Substitutions in a minibinder against an ArpU family regulator

The surface covered by the binder was largely helical, formed by a helix near the target's N terminus and by helices in its C-terminal portion, with nonpolar side chains lying among polar and charged ones. The target was an ArpU family transcriptional regulator from Lactobacillaceae, possibly a single domain of it.

Target sequence: MRDENDFILRQIRAFAEGLGYILSHGKGGQSEAEIVFPEKQEQKLPYQNELQGLIDKKRYADAAKRLLSLQYAMTEAQFMKLGIWSYSELNEYSDDQLVEGNFSKQSIITGLNQLKALREK

Starting minibinder, 85 residues: SREELLKEAKEYVDELIKFVPEEYKPFHRNARKQLNYFSEEVLELVIPILEKIKIQAEINYLIRQFEKEEEEKEAKKTGTKPKNN

Backbone model:
């Protein structure tokens, strides 16, 4: 118990906290990310409730697929806001939770890059 | 080998440096140097952690870029007129 593994784990925890603390503090991590995206007060984007419903049912991959299918169902500005909201919401879940819905943090990176490419058209 | 693991860990930190704000880059450069003192056993445990941190940093960076672009578009639309500007 109090042996080399305990010392190693403390060393690793301190290293990771330094990097994670810097990222969380500077970017606001999960909690601060929500603050930086001031949820609209009462006004929701088109289809936001439908996407939230899929996310609440742990259908994360389905939510991302549905989002992309909505590209032409609203203005480009609305779609980008909906996309950013969707991936920010999905980013609130852990790797283990996302796997339950056939999704991953890497899928979020892929999706955000797809939004970037669409915006540049 | 320890040398291969050290190289891999430094590559993750080098990617992290690209995605963090400028004011935090010195801390990550310092963390890169600290890797030189980790044993092979510690490096094996640190690398998965670095991968997760890098992925999260990249997500945060992309979201920040979109937020910046949206702020610029709103400013143009509502209040960037010179003059009245």
């Amino acid at each position: 118990m109090r042996d080399e593994n305990d010392f190693i784990l403390r060393q690793i925890r301190a290293f990771a906290e330094g990097l994670g603390y810097i990222l969380s503090h500077g970017k606001g991590g999960q909690s601060e990310a929500e603050i930086v995206f001031p949820e609209k007060q009462e006004q929701k984007l088109p289809y936001q409730n439908e996407l939230q419903g899929l996310i609440d049912k742990k259908r994360y991959a389905d939510a991302a697929k549905r989002l992309l299918s909505l590209q032409y169902a609203m203005t480009e500005a609305q779609f980008m806001k909906l996309g950013i909201w969707s991936y920010s919401e999905l980013n609130e879940y852990s790797d283990d939770q996302l796997v339950e819905g056939n999704f991953s943090k890497q899928s979020i990176i892929t999706g955000l890059n797809q939004l970037k490419a669409l915006r540049e058209k | 080998s320890r040398e291969e693991l050290l190289k891999e860990a430094k590559e993750y930190v080098d990617e992290l440096i690209k995605f963090v704000p400028e004011e935090y880059k010195p801390f990550h450069r310092n963390a890169r140097k600290q890797l030189n003192y980790f044993s092979e056993e510690v490096l094996e445990l640190v690398i998965p952690i670095l991968e997760k941190i890098k992925i999260q940093a990249e997500i945060n960076y992309l979201i920040r870029q979109f937020e910046k672009e949206e702020e610029e578009k709103e400013a143009k639309k509502t209040g960037t007129k010179p003059k009245n500007n």

Every structure and every effect on binding described here was computed, not measured. The binder's second helix and the start of its third lay against target I8, I12, F15, L19 and I22, and the third continued past target N91, I109, L112 and R119. Each mutant was made from the best design so far, called the incumbent. Residues belong to the binder unless marked as the target's.

The first mutant, E70D, shortened a third-helix glutamate that formed a salt bridge with target R119. The predicted hold on the target was neither tighter nor looser, and the starting design stayed. Aspartate kept the bridge, suggesting that either acid could serve, although the pose shifted and V46 and L50 left target F15.

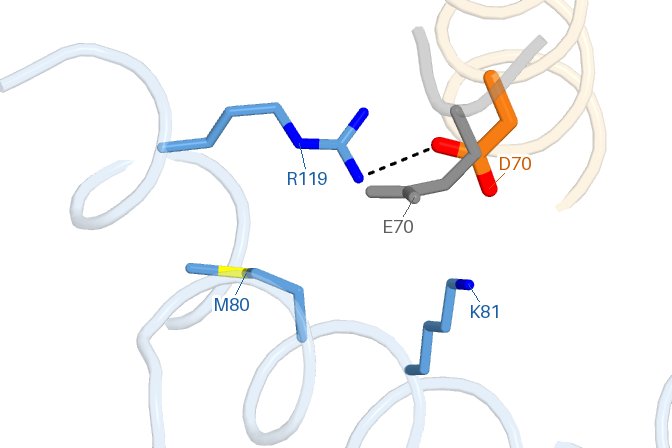
E70D is shown with the old side chain in gray, the new one in orange, and target M80, K81 and R119 in blue. These views use one predicted model apiece and draw its polar contacts as dashes; some don't hold up in repeat predictions, and the text doesn't count them.

V42M replaced a valine early in the third helix that rested on target I8. This variant's modelled grip was far tighter than before, and it became the incumbent. Methionine reached both target I8 and I12, while F27 gained contact with target L19 and I63 with target S88. The longer, flexible chain probably spanned a stretch that valine could not.

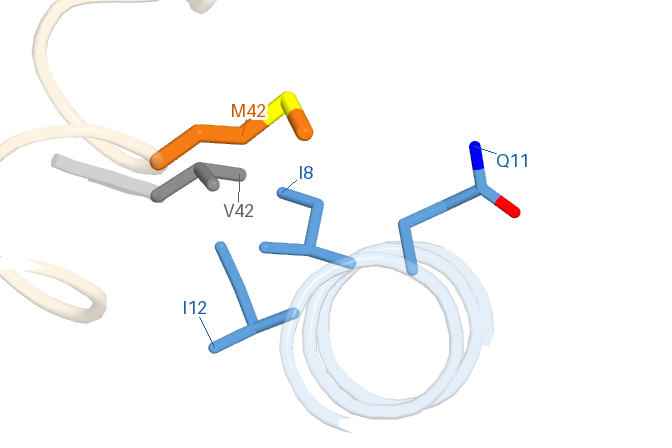
V42M is shown beside target I8, Q11 and I12.

I59M/F66L altered two third-helix residues: I59, which touched target N91, K105, I108 and I109, and F66, which touched target I84, L112, L115, K116 and R119. Carrying both, the binder was greatly impaired in predicted binding. M59 lay instead against target I84, Y87, S88 and L112, L66 met target M80, and Q56 lost its hydrogen bonds to target N91 and K105. The helix appeared to have been displaced, but neither substitution could be blamed alone.

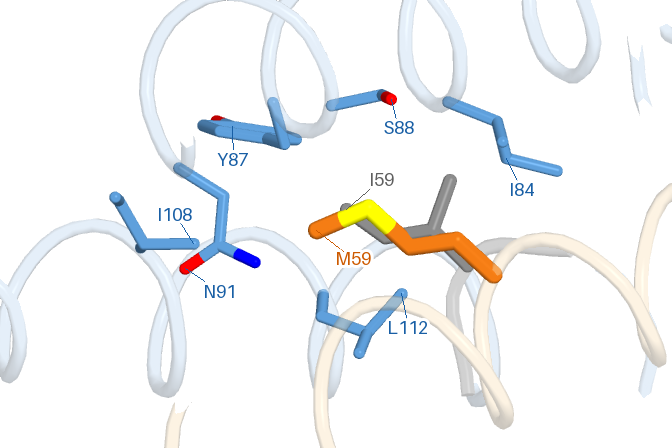
I59M is shown near target I84, Y87, S88, N91, I108 and L112, with the old binder laid onto the new pose.

L62Y put tyrosine in place of a third-helix leucine that leaned on target L112. This form was predicted to perform far worse than the incumbent. It could not be placed reliably on the target, so crowding by the larger ring remained only a plausible explanation.

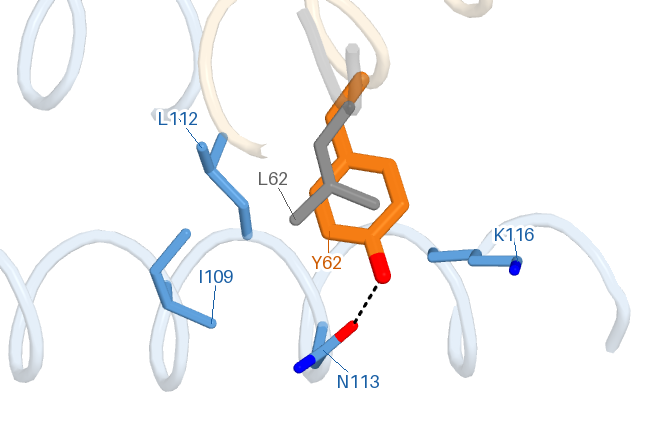
L62Y is shown with target I109, L112, N113 and K116.

H28F exchanged a second-helix histidine lying against target L19 and I22. The computed hold was essentially unchanged, and histidine was retained. Phenylalanine touched the same residues, which suggested that a ring sufficed here, with or without polar atoms.

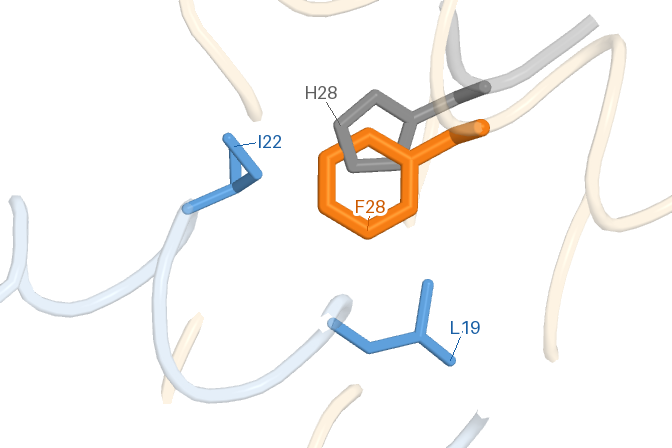
H28F is shown next to target L19 and I22.

N60Q lengthened a third-helix asparagine that only grazed target N91. The variant's predicted grip was looser than before. Glutamine reached target I35, a contact that did not explain the decline.

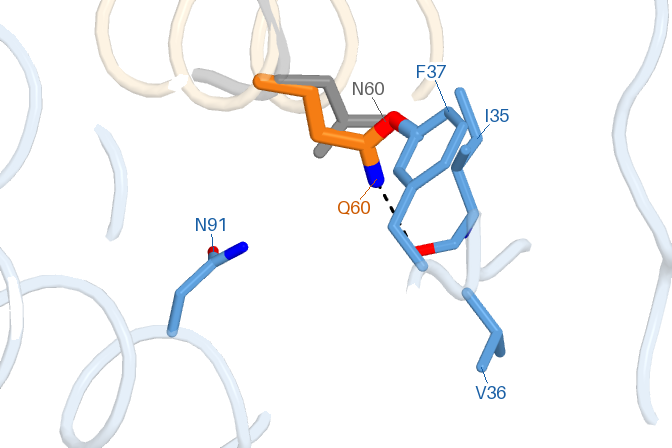
N60Q is shown among target I35, V36, F37 and N91.

M42Q introduced an amide where methionine covered target I8 and I12. With it, the binder was about unchanged in modelled binding, and methionine stayed. Glutamine covered the same residues, while R64 gained target G28 and A57 lost target L23. Reach and flexibility seemed to matter more at position 42 than a nonpolar tip.

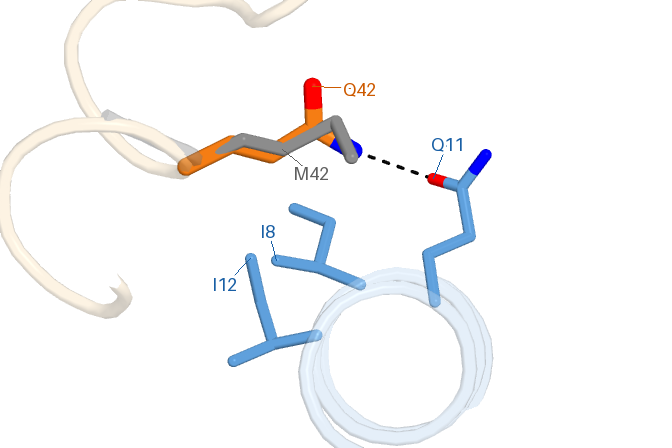
M42Q is shown with target I8, Q11 and I12.

F66D placed a short acid where the ring had lain among target I84, L112, L115, K116 and R119. This form was computed to perform far worse than the incumbent. Aspartate made salt bridges with target K81 and R119, but the binder shifted, Q56 lost its hydrogen bonds, and E51 approached the like charge of target D95. The new ion pairs apparently could not repay the loss of nonpolar packing.

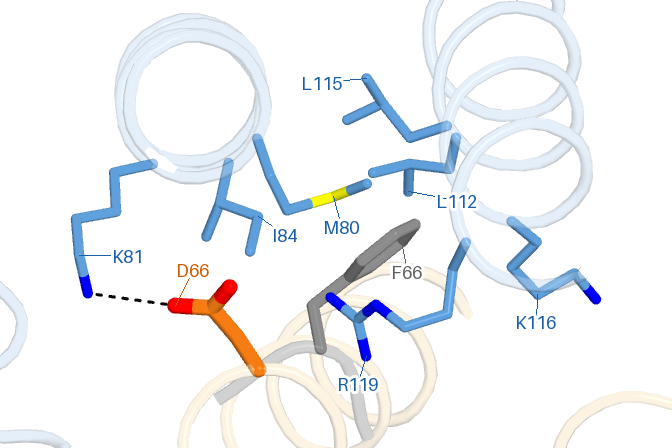
F66D is shown amid target K81, I84, L112, L115, K116 and R119.

F66W enlarged the same ring, in the same patch around target I84 and L115. The predicted hold became looser. Tryptophan touched target M80, I84 and R119 but no longer L112, L115 or K116, perhaps because it was too bulky to settle against them.

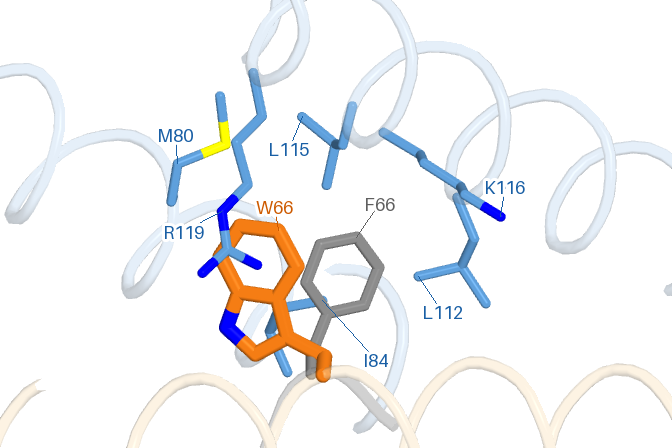
F66W is shown amid target M80, I84, L112, L115, K116 and R119.

M42I/L62E changed both the methionine on target I8 and I12 and the leucine on target L112. The variant's expected grip was far looser than before, and no dependable pose emerged. A charge pressed against a nonpolar surface was a likely cost, although this mutant could not separate the two substitutions.

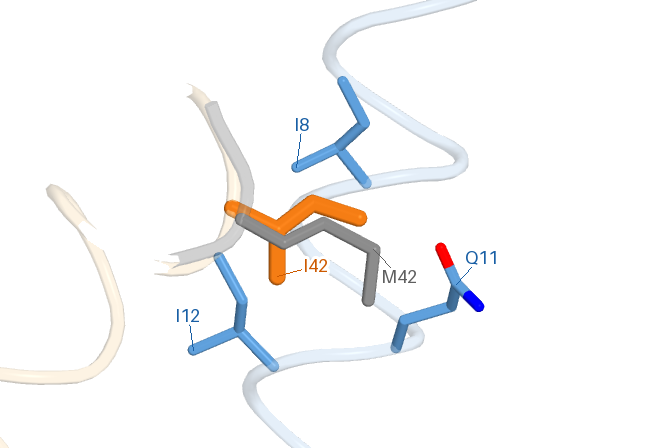
The M42I substitution of M42I/L62E is shown with target I8, Q11 and I12.

I55L moved the branch point of a third-helix side chain that contacted target K105 and I109. Carrying it, the binder was impaired in predicted binding. Leucine kept only target I109; farther away, F27 and H28 lost target I22, and A57 lost target L23. Because the two residues are isomers, shape was the probable cause.

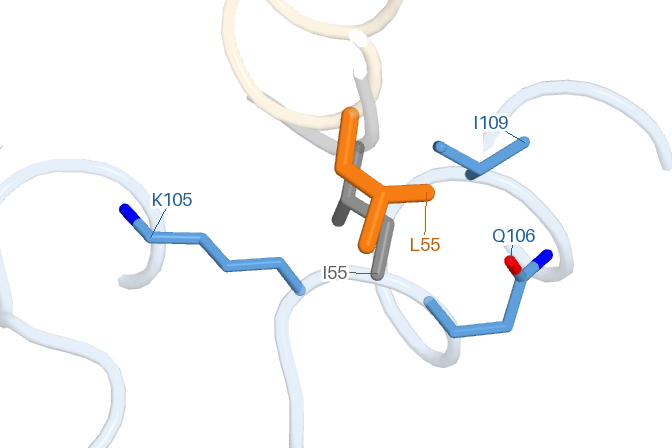
I55L is shown beside target K105, Q106 and I109.

M42I, now alone, replaced the methionine lying across target I8 and I12. In the prediction, this form performed worse than the incumbent. Isoleucine had the same partners, so contacts alone gave no explanation, but like valine it is short and branches next to the backbone, which may have restricted its fit. The milder decline also implied that L62E had added to the double mutant's loss.

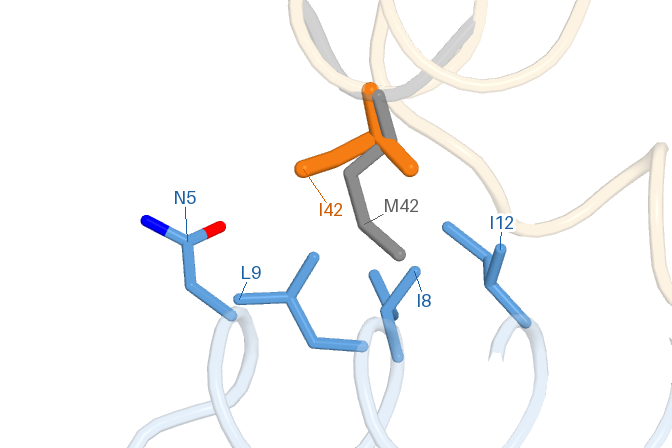
M42I is shown near target N5, I8, L9 and I12, with the old binder laid onto the new pose.

E67L replaced a third-helix glutamate that just brushed target F37. The modelled hold became tighter, and this mutant, which also carried V42M, became the incumbent. Leucine settled against target I84, probably extending the nonpolar contact made by neighboring F66.

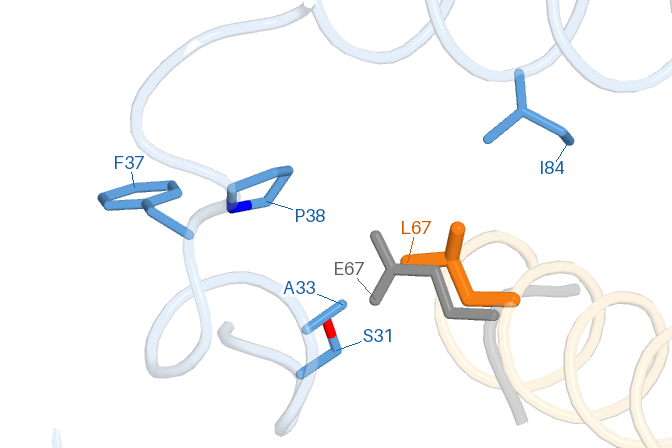
E67L is shown with target S31, A33, F37, P38 and I84.

M42K put lysine in place of the methionine, which in the new incumbent rested on target I12. The variant's computed grip was no tighter or looser than before, so methionine remained. Lysine lay along target I8 and I12 and hydrogen-bonded to target Q11, again consistent with a preference for long, flexible chains.

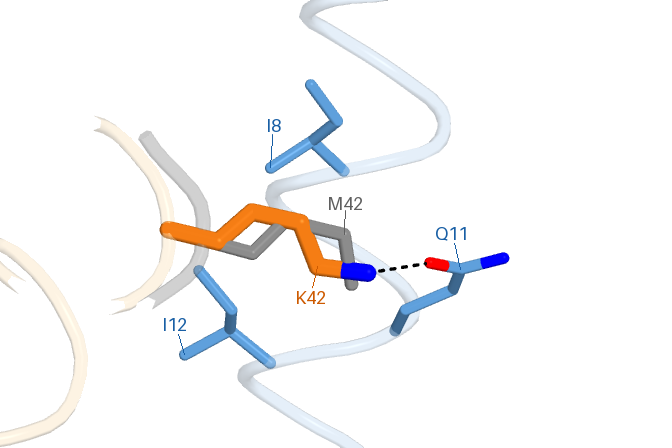
M42K is shown beside target I8, Q11 and I12.

L16I/F66L changed a first-helix leucine touching target L19 and L23, together with the phenylalanine then touching target I84, L115, K116 and R119. Carrying the pair, the binder was improved in predicted binding, and both substitutions passed into the incumbent. I16 made no consistent target contact, L66 fitted against target I84, L112, L115 and K116, and E69 gained a salt bridge with target K116. Neither substitution could be credited alone, but the result cast suspicion on I59M in the earlier pairing with F66L, albeit in a different background.

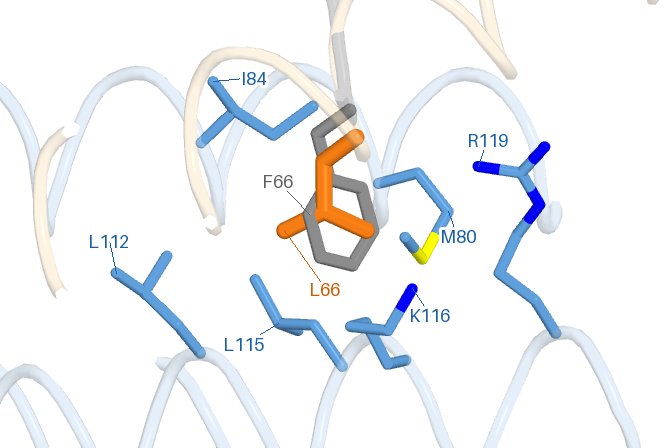
F66L is shown amid target M80, I84, L112, L115, K116 and R119.

L62F brought a ring to the position where leucine now contacted target I109 and L112. This form was expected to perform worse than the incumbent. Phenylalanine met target L112, N113 and K116 but left I109, and L66 lost target L112. As with tyrosine, the ring may have been too large for the site.

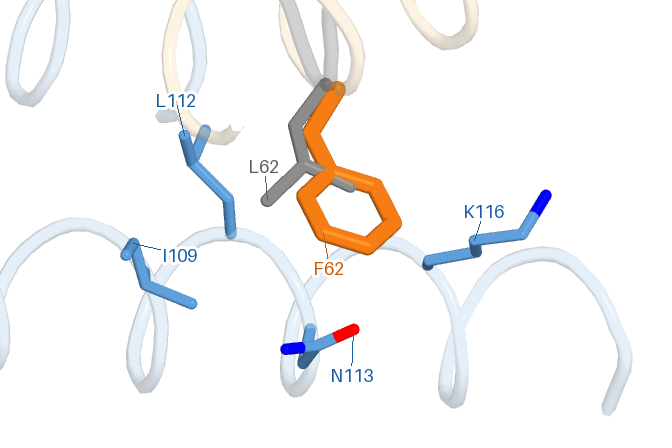
L62F is shown with target I109, L112, N113 and K116.

L66M replaced the leucine set among target I84, L112, L115 and K116. The predicted hold was neither tighter nor looser, and leucine was kept. Methionine preserved the packing on target I84, L112 and L115, which apparently mattered more than the lost bridge between E69 and target K116.

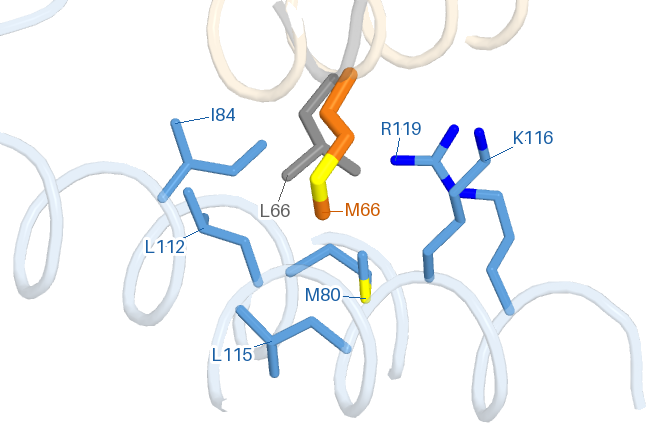
L66M is shown amid target M80, I84, L112, L115, K116 and R119.

The best design overall was L16I/V42M/F66L/E67L. Its interface was modelled with confidence, and it was predicted to bind far better than the starting design.

Final sequence: SREELLKEAKEYVDEIIKFVPEEYKPFHRNARKQLNYFSEEMLELVIPILEKIKIQAEINYLIRQLLKEEEEKEAKKTGTKPKNN

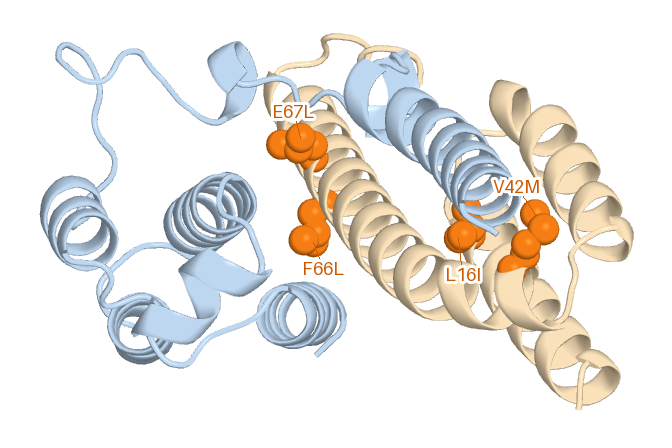
The whole final complex is shown with the target in pale blue, the binder in pale orange, and the side chains that differ from the start as orange spheres.

Taken together, the predictions favored well-fitted, mostly nonpolar packing on both parts of the site. The target's N-terminal helix was covered by Y24, F27, H28, A31, L35, F38, M42, V46, I49 and I53, most of which were never varied. Position 28 accepted histidine or phenylalanine. Position 42 favored a long, flexible chain, whether methionine, glutamine or lysine, over valine or isoleucine.

On the target's C-terminal helices, the predictions favored isoleucine at 55 and, less certainly, at 59, leucine at 62 and 67, and a moderately sized nonpolar residue such as leucine or methionine at 66. Hydrogen bonds from Q56 and salt bridges from E69, E70 and E74 accompanied this packing, and either acid served at 70. The choices to avoid, by the same predictions, were leucine at 55, glutamine at 60, aromatic rings and probably an acid at 62, and aspartate or tryptophan at 66.